# Edits to a minibinder against Rhodoferax CcmA

The target was the cell shape determination protein CcmA from Rhodoferax.

Target sequence: MEITDCDTLFVEGLVEATMDARLMEIAEPGAFKGSAEVDLAEIRGQFDGDLTVREKLVIYSTGCVSGKIRYGKLVIEEGGQLGGDIQFGALHSAKSASADKRMLVAAG

Starting binder: MEEVKPIVLRMRPRRRKGISKEEIFRRLILNFIDIVEKMAEKNGLEPLSPIEAKQEGDIITFKVTAKKKKKKKKKK

Modelled complex:
């Protein structure tokens, strides 16, 4: 079941879900596992899975994000962690279909 | 004696055209139930409390407490 009726999500514990929202905030004790597509993300806890952040991904010093990660702008505090399949340029890809096609061909 | 694990989710509902706020709230409750069900299965938990939903302004807080499953033999 996919969460699509959420504008802002606050993750304060363990959550496994698929969602589409505007803003997601993961608190220090929070952990999100699954897939999320948001405009803005603020990560102080754990994210593992597929994350697409159209505008700005903020990873605080306690935050750890891993998996398939895409973002337009990244702000990461000293100590924040980001790993896995990381793709920036979603801002350019959102405006240009050609860029998306080039990425797909390169992965192929 | 038993370990109690709170599952808490806080969210602001999305405005959607042609859909009442009551219907959106109901959909979000169903989403939370699905999350709890999946987590309970994965972690061997059972609910201790009903799902609580509280709205303060435009924020909804969903809560449920759960404990690790134990085989309890209660006869008679």
């Amino acid at each position: 079941m996919e969460i699509t009726d959420c504008d802002t999500l606050f993750v304060e514990g363990l959550v496994e879900a698929t969602m589409d929202a505007r803003l997601m905030e993961i608190a220090e004790p929070g952990a999100f596992k699954g897939s999320a597509e948001v405009d803005l993300a603020e990560i102080r806890g754990q994210f593992d899975g597929d994350l697409t952040v159209r505008e700005k991904l903020v990873i605080y010093s306690t935050g750890c994000v891993s998996g398939k990660i895409r973002y337009g702008k990244l702000v990461i505090e000293e100590g924040g962690q980001l790993g896995g399949d990381i793709q920036f340029g979603a801002l350019h890809s959102a405006k240009s279909a050609s860029a998306d096609k080039r990425m797909l061909v390169a992965a192929g | 004696m038993e370990e109690v694990k709170p599952i808490v989710l806080r969210m602001r509902p999305r405005r959607r055209k042609g859909i009442s706020k009551e219907e959106i709230f109901r959909r979000l409750i169903l989403n939370f139930i699905d999350i709890v069900e999946k987590m309970a299965e994965k972690n061997g938990l059972e609910p201790l409390s009903p799902i609580e939903a509280k709205q303060e302004g435009d924020i909804i807080t969903f809560k449920v407490t759960a404990k690790k499953k134990k085989k309890k033999k209660k006869k008679k």

All structures and binding effects described here were predicted by computation, and none is an experimental result.

## Trial 1: N31Q

N31Q lengthened Asn31, a residue of the binder's first helix that lay against target Met1 and Ile3. Predicted binding was weaker. Gln31 kept Met1 and hydrogen-bonded to target Asp5 but lost Ile3, and binder Ile59 left target Phe10. The longer amide probably fitted this site less well.

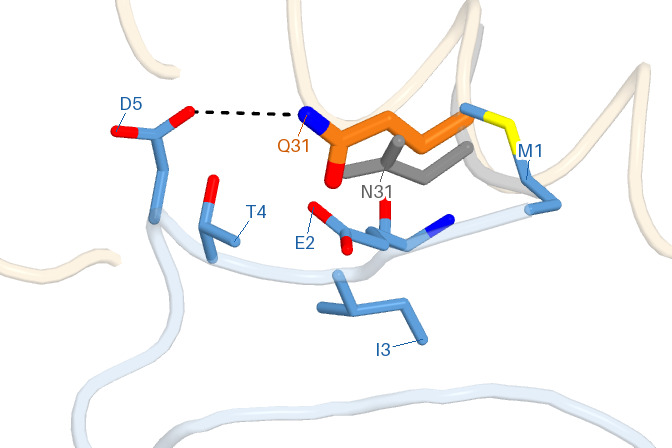
N31Q beside target Met1, Ile3 and Asp5, with the old side chain gray, the new one orange and target residues blue. Throughout, dashed lines are the polar contacts of just the one model drawn; the text counts only contacts that most of the models share.

## Trial 2: D34G

D34G removed the side chain of binder Asp34, which rested on target Met1 from the same helix. Predicted binding was essentially unchanged. Gly34 had no persistent contact with the target, suggesting that the aspartate had contributed little.

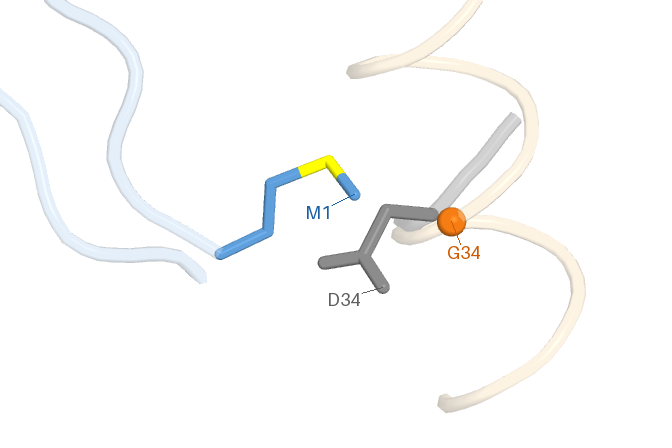
D34G beside target Met1.

## Trial 3: R16K and I35W

R16K altered a binder loop residue that formed a salt bridge with target Asp5 and hydrogen-bonded to the Thr4 backbone. I35W enlarged a helix residue touching target Ile3 and Ala17. The pair was predicted to diminish binding sharply, and the complex could not be modelled reliably. The bulky indole may have crowded the interface, but this trial did not separate the edits.

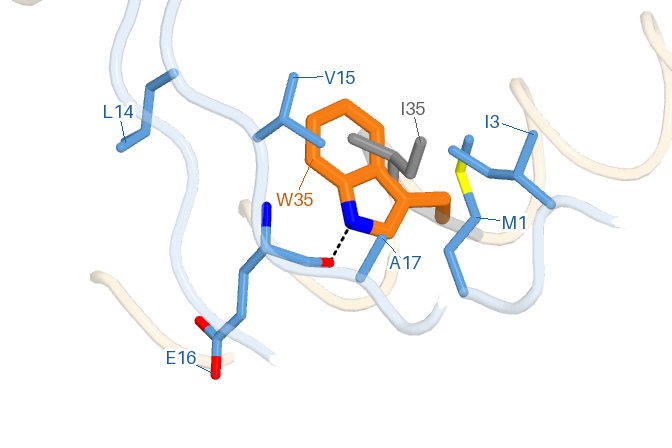
I35W near target Ile3, Val15 and Ala17.

## Trial 4: R10D

R10D reversed a charge in the binder's first strand. Arg10 made backbone hydrogen bonds with target Phe10, lay against Phe10 and Glu12, and formed a salt bridge with Glu12. The variant was a far poorer predicted binder, with no dependable placement on the target. Aspartate probably sacrificed the long side chain's packing while bringing a repelling charge toward Glu12.

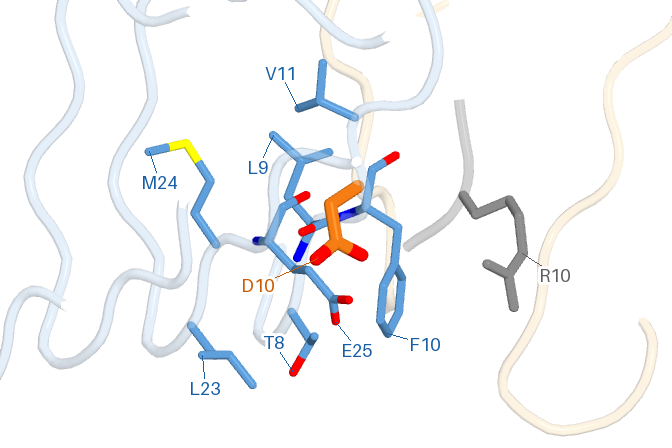
R10D, laid onto the parent's pose, near target Thr8, Leu9, Phe10 and Val11.

## Trial 5: K38P

K38P put proline into the binder's first helix, where Lys38 only grazed target Met1. The variant was expected to be a weaker binder. Pro38 made no lasting target contact, and binder Ile24 lost target Asp5. Proline cannot donate a backbone hydrogen bond, so helix distortion was a likelier cause than the missing lysine contact.

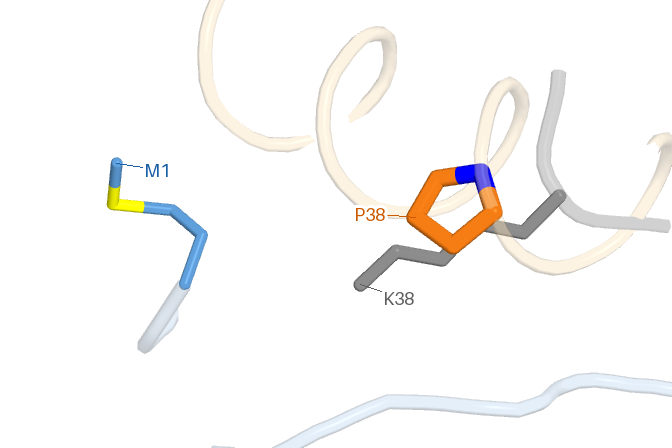
K38P beside target Met1.

## Trial 6: R10F and R27P

R10F replaced the binder arginine lying against target Phe10 and Glu12. R27P replaced a helix arginine that touched target Asp5 and formed a salt bridge with it. Predicted binding was much weaker, and no credible binding arrangement emerged. Each edit removed a positive charge facing an acidic residue, and proline may also have disturbed the helix, so either could have been responsible.

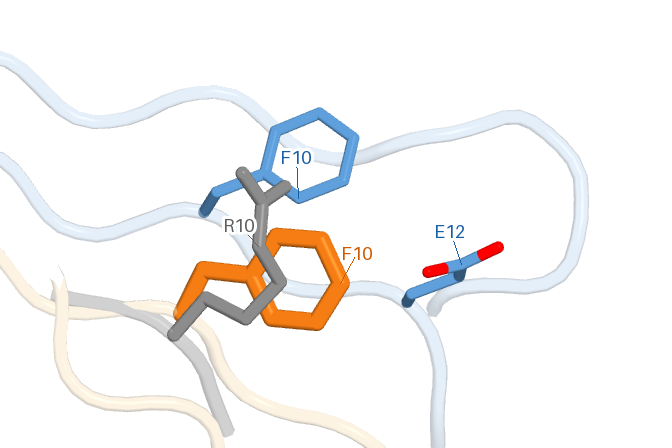
R10F beside target Phe10 and Glu12.

## Trial 7: R14W and L28E

R14W changed a binder loop arginine that lay along target Asp5, Cys6 and Asp7, hydrogen-bonded to the target backbone and formed a salt bridge with Asp20. L28E changed a helix leucine touching target Asp5. Together they were predicted to diminish binding greatly, leaving the binder's position uncertain. Losing a positive charge and adding a negative one probably suited this acidic patch poorly, although tryptophan's bulk could also have mattered.

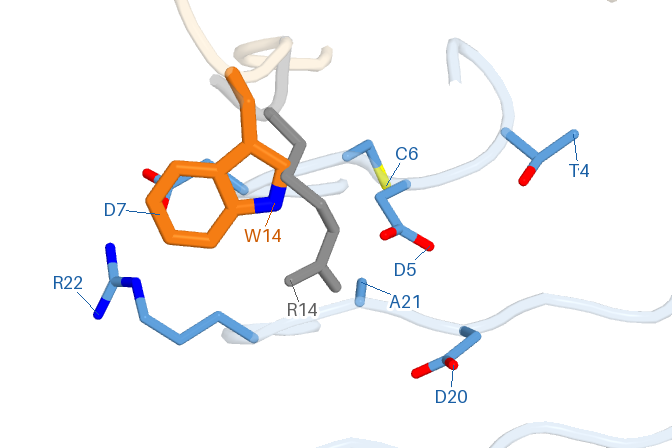
R14W near target Asp5, Cys6, Asp7 and Asp20.

## Trial 8: V8A

V8A trimmed a valine in the binder's first strand that only brushed target Glu12 and Gly13. Predicted binding was stronger, and the variant became the parent. Ala8 made backbone hydrogen bonds with both residues, and binder Pro6 did so with target Leu14. Binder Arg12 no longer sat near the like-charged target Arg22, while binder Ile59 lost target Phe10. The smaller side chain probably let the backbones approach and extend their pairing.

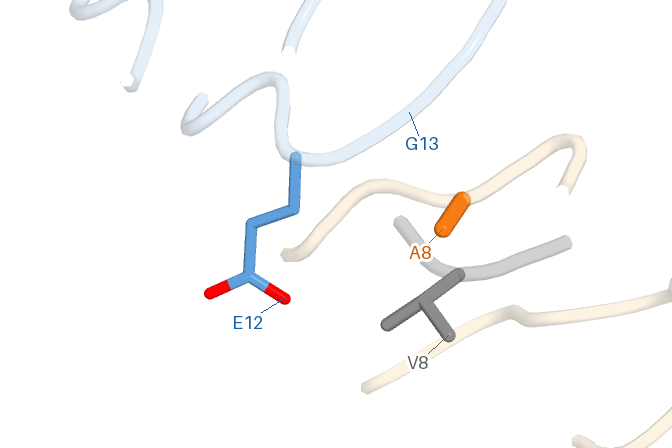
V8A beside target Glu12 and Gly13.

## Trial 9: L9V

L9V shortened the next residue in the strand, binder Leu9, which touched target Leu9 and Val15. The variant was a better predicted binder and was carried forward. Val9 kept the same partners, and binder Arg12 returned to the vicinity of target Arg22. These contacts did not explain the gain, though valine's preference for strands may have helped.

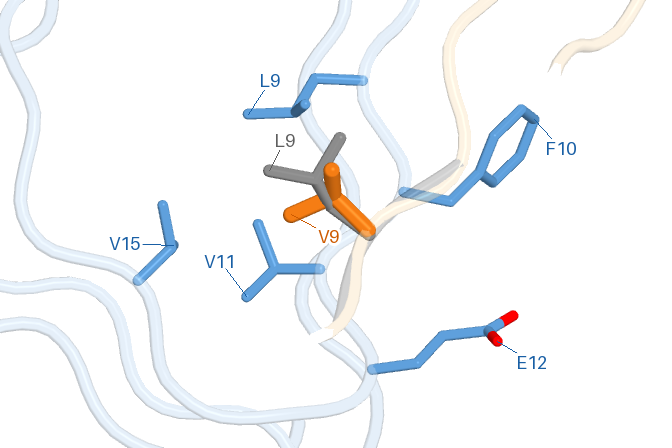
L9V near target Leu9 and Val15.

## Trial 10: P6V and V9Y

P6V replaced the binder proline whose backbone bonded to target Leu14, and V9Y enlarged the valine touching target Leu9 and Val15. The pair was predicted to boost binding, and both edits entered the parent.

Val6 kept the backbone pairing, while Tyr9 retained its partners and also reached target Ile3. Binder Ile7 gained target Leu14, and binder Asn31 hydrogen-bonded to the backbone of target Glu2 and Thr4. Binder Met11, Arg12 and Arg14 gave up contacts with target Leu9, Thr8 and Thr4, respectively. Valine may have regularized the strand, and tyrosine may have covered more hydrophobic surface, but neither was tested alone.

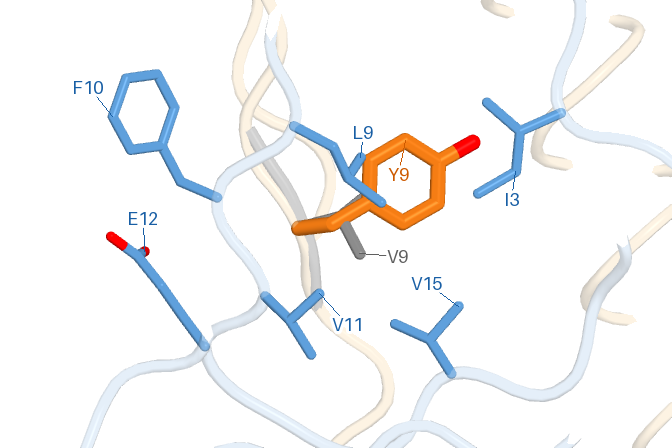
V9Y near target Ile3, Leu9 and Val15.

## Trial 11: R14K and N43Y

R14K replaced the binder loop arginine that lay along target Asp5 to Asp7 and hydrogen-bonded to the backbone of Cys6 and Asp20. N43Y replaced a helix asparagine hydrogen-bonded to target Glu16. The variant was expected to bind more weakly. Lys14 stayed along the same residues but lost the bonds to Cys6 and Asp20. Tyr43 kept its hydrogen bond and also leaned on Glu16, while binder Asn31 lost its packing against target Thr4. This trial alone could not assign the decline to either edit.

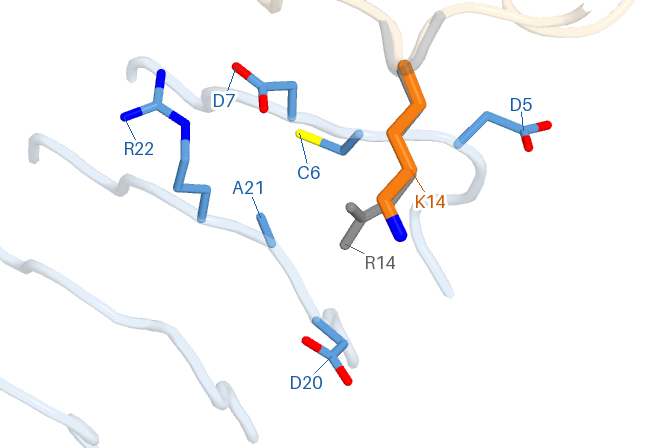
R14K near target Asp5, Cys6, Asp7 and Asp20.

## Trial 12: I7Y

I7Y put an aromatic ring in place of binder Ile7, a strand residue resting on target Leu14. Predicted binding was far weaker. Tyr7 still touched Leu14, but binder Met39 no longer did. The ring may have displaced the methionine and disturbed the joint packing of strand and helix around this leucine.

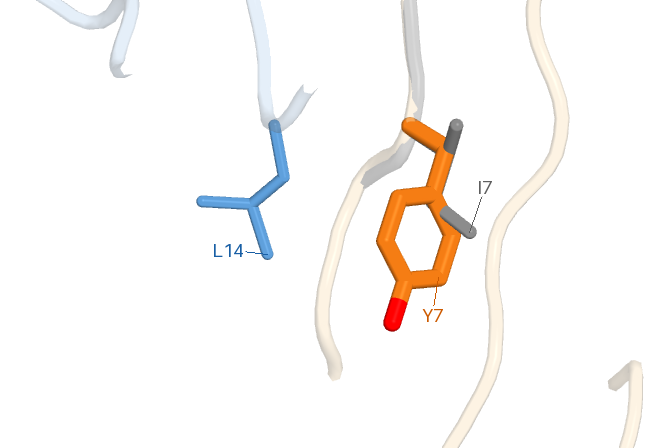
I7Y beside target Leu14.

## Trial 13: N31D and I35V

N31D charged the binder helix residue that hydrogen-bonded to target Glu2 and Thr4 and lay against Thr4. I35V shortened the residue touching target Met1 and Ile3. The result was a poorer predicted binder. Asp31 kept the Thr4 hydrogen bonds but lost Glu2, Val35 made only glancing contacts, and binder Arg14 lost its bond to the target Asp20 backbone. Aspartate lacks the amide's hydrogen bond donor and valine has less reach, so both may have contributed.

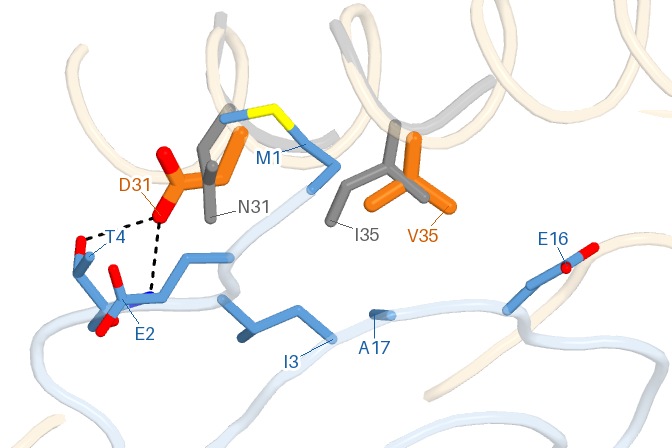
N31D and I35V near target Met1, Glu2, Ile3 and Thr4.

## Trial 14: R14K

R14K was applied alone to the binder arginine that lay along target Asp5 to Asp7 and bonded to the Cys6 and Asp20 backbone. Predicted binding stayed about level, and the parent was retained. Lys14 lost the bonds to Cys6 and Asp20 but kept the packing and the backbone pairing with Asp5. A long, positive side chain apparently sufficed, which pointed to N43Y, alone or in combination, as the cause in trial 11.

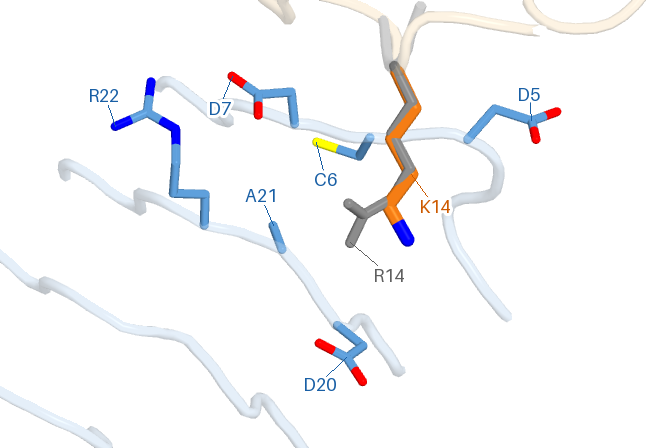
R14K near target Asp5, Cys6, Asp7 and Asp20.

## Trial 15: D34E

D34E lengthened the binder helix aspartate resting on target Met1. The edit made no appreciable difference to predicted binding and was not kept. Glu34 still touched Met1. Together with the glycine variant, this suggested a tolerant position.

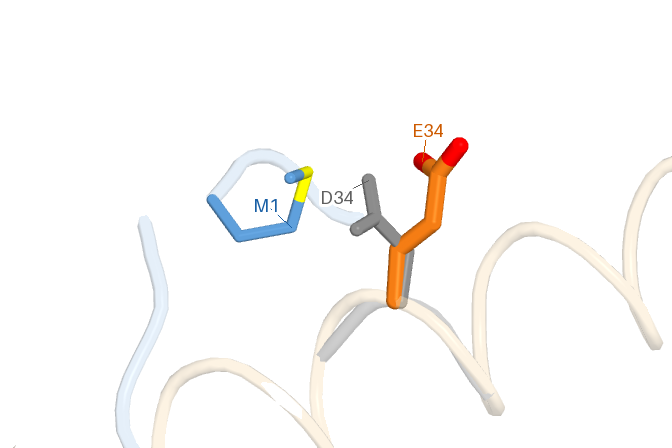
D34E beside target Met1.

## Trial 16: R16K

R16K changed the binder loop arginine that lay against target Asp5 and formed a salt bridge with it. The variant was expected to bind about as well as the parent, which remained in place. Lys16 lost the packing but kept the salt bridge, so the charge was apparently enough. This made I35W the likelier cause in trial 3, although that parent differed.

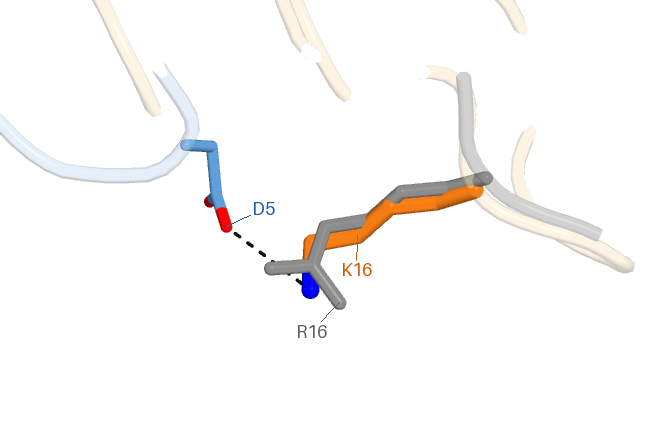
R16K beside target Asp5.

## Trial 17: N31H

N31H replaced the binder asparagine hydrogen-bonded to target Glu2 and Thr4. The edit was predicted to diminish binding substantially. His31 only skimmed Thr4 and made none of those bonds, and binder Arg14 lost its bond to the target Asp20 backbone. Given the glutamine and aspartate variants, the site probably required both asparagine's short length and its amide.

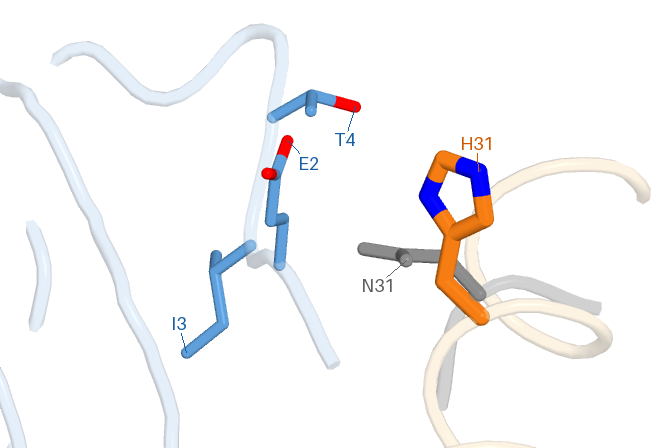
N31H near target Glu2, Ile3 and Thr4.

## Trial 18: R10H and M11L

R10H replaced the binder strand arginine that lay on target Phe10 and formed a salt bridge with Glu12. M11L replaced the neighboring methionine, which touched target Cys6. The variant was expected to be a much weaker binder.

His10 kept the backbone pairing and packing but offered Glu12 only a hydrogen bond. Leu11 touched target Cys6 and Leu9, and binder Ile35 gained target Ala17. Binder Arg12 lost its side-chain bond to target Thr8, and binder Asn31 its packing on target Thr4. The missing salt bridge was a plausible cause, since every Arg10 replacement removed that charge and fared badly, but M11L could not be excluded.

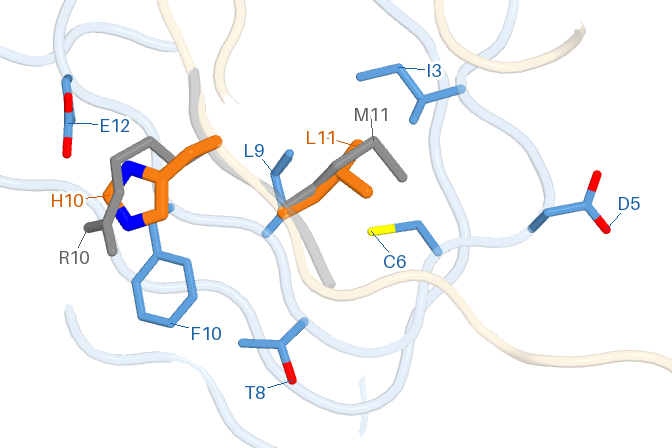
R10H and M11L near target Cys6, Leu9, Phe10 and Glu12.

## Final design

The best design came from trial 10 and differed from the start by P6V, V8A and L9Y, the last reached through valine. It was a far better predicted binder than the starting design, and its interface was modelled with confidence.

Final sequence: MEEVKVIAYRMRPRRRKGISKEEIFRRLILNFIDIVEKMAEKNGLEPLSPIEAKQEGDIITFKVTAKKKKKKKKKK

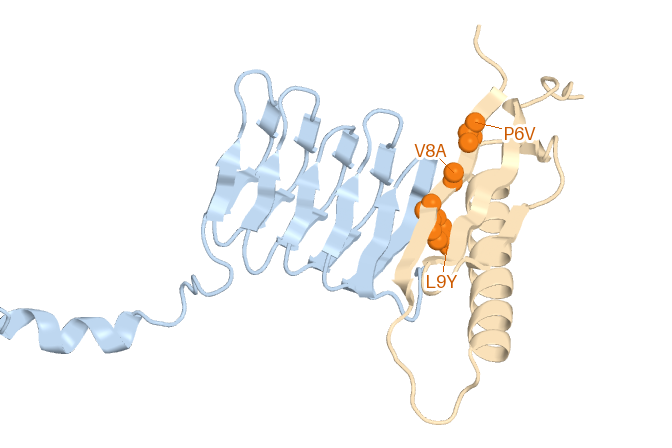
The final complex, with the target pale blue, the binder pale orange and side chains that differ from the start as orange spheres.

## What the predictions favored

The predictions favored a binder strand, from Val6 to Arg12, paired through its backbone with target Asp7 to Leu14. Along it, they preferred a small residue at position 8, isoleucine over tyrosine at 7, and arginine at 10 facing target Glu12. Position 9 did best with tyrosine over target Ile3, Leu9 and Val15, in combination with Val6. In the binder loop, either arginine or lysine served at 14 or 16, near target Asp5.

On the binder helix, the predictions favored Asn31 for hydrogen bonding to target Glu2 and Thr4. The best design also kept Ile35 and Met39 against hydrophobic target residues and Asn43 at target Glu16, while position 34 was permissive. Changes to avoid were proline within this helix, negative charge facing acidic target residues and, on evidence from paired edits only, large aromatics at binder positions 14, 35 and 43.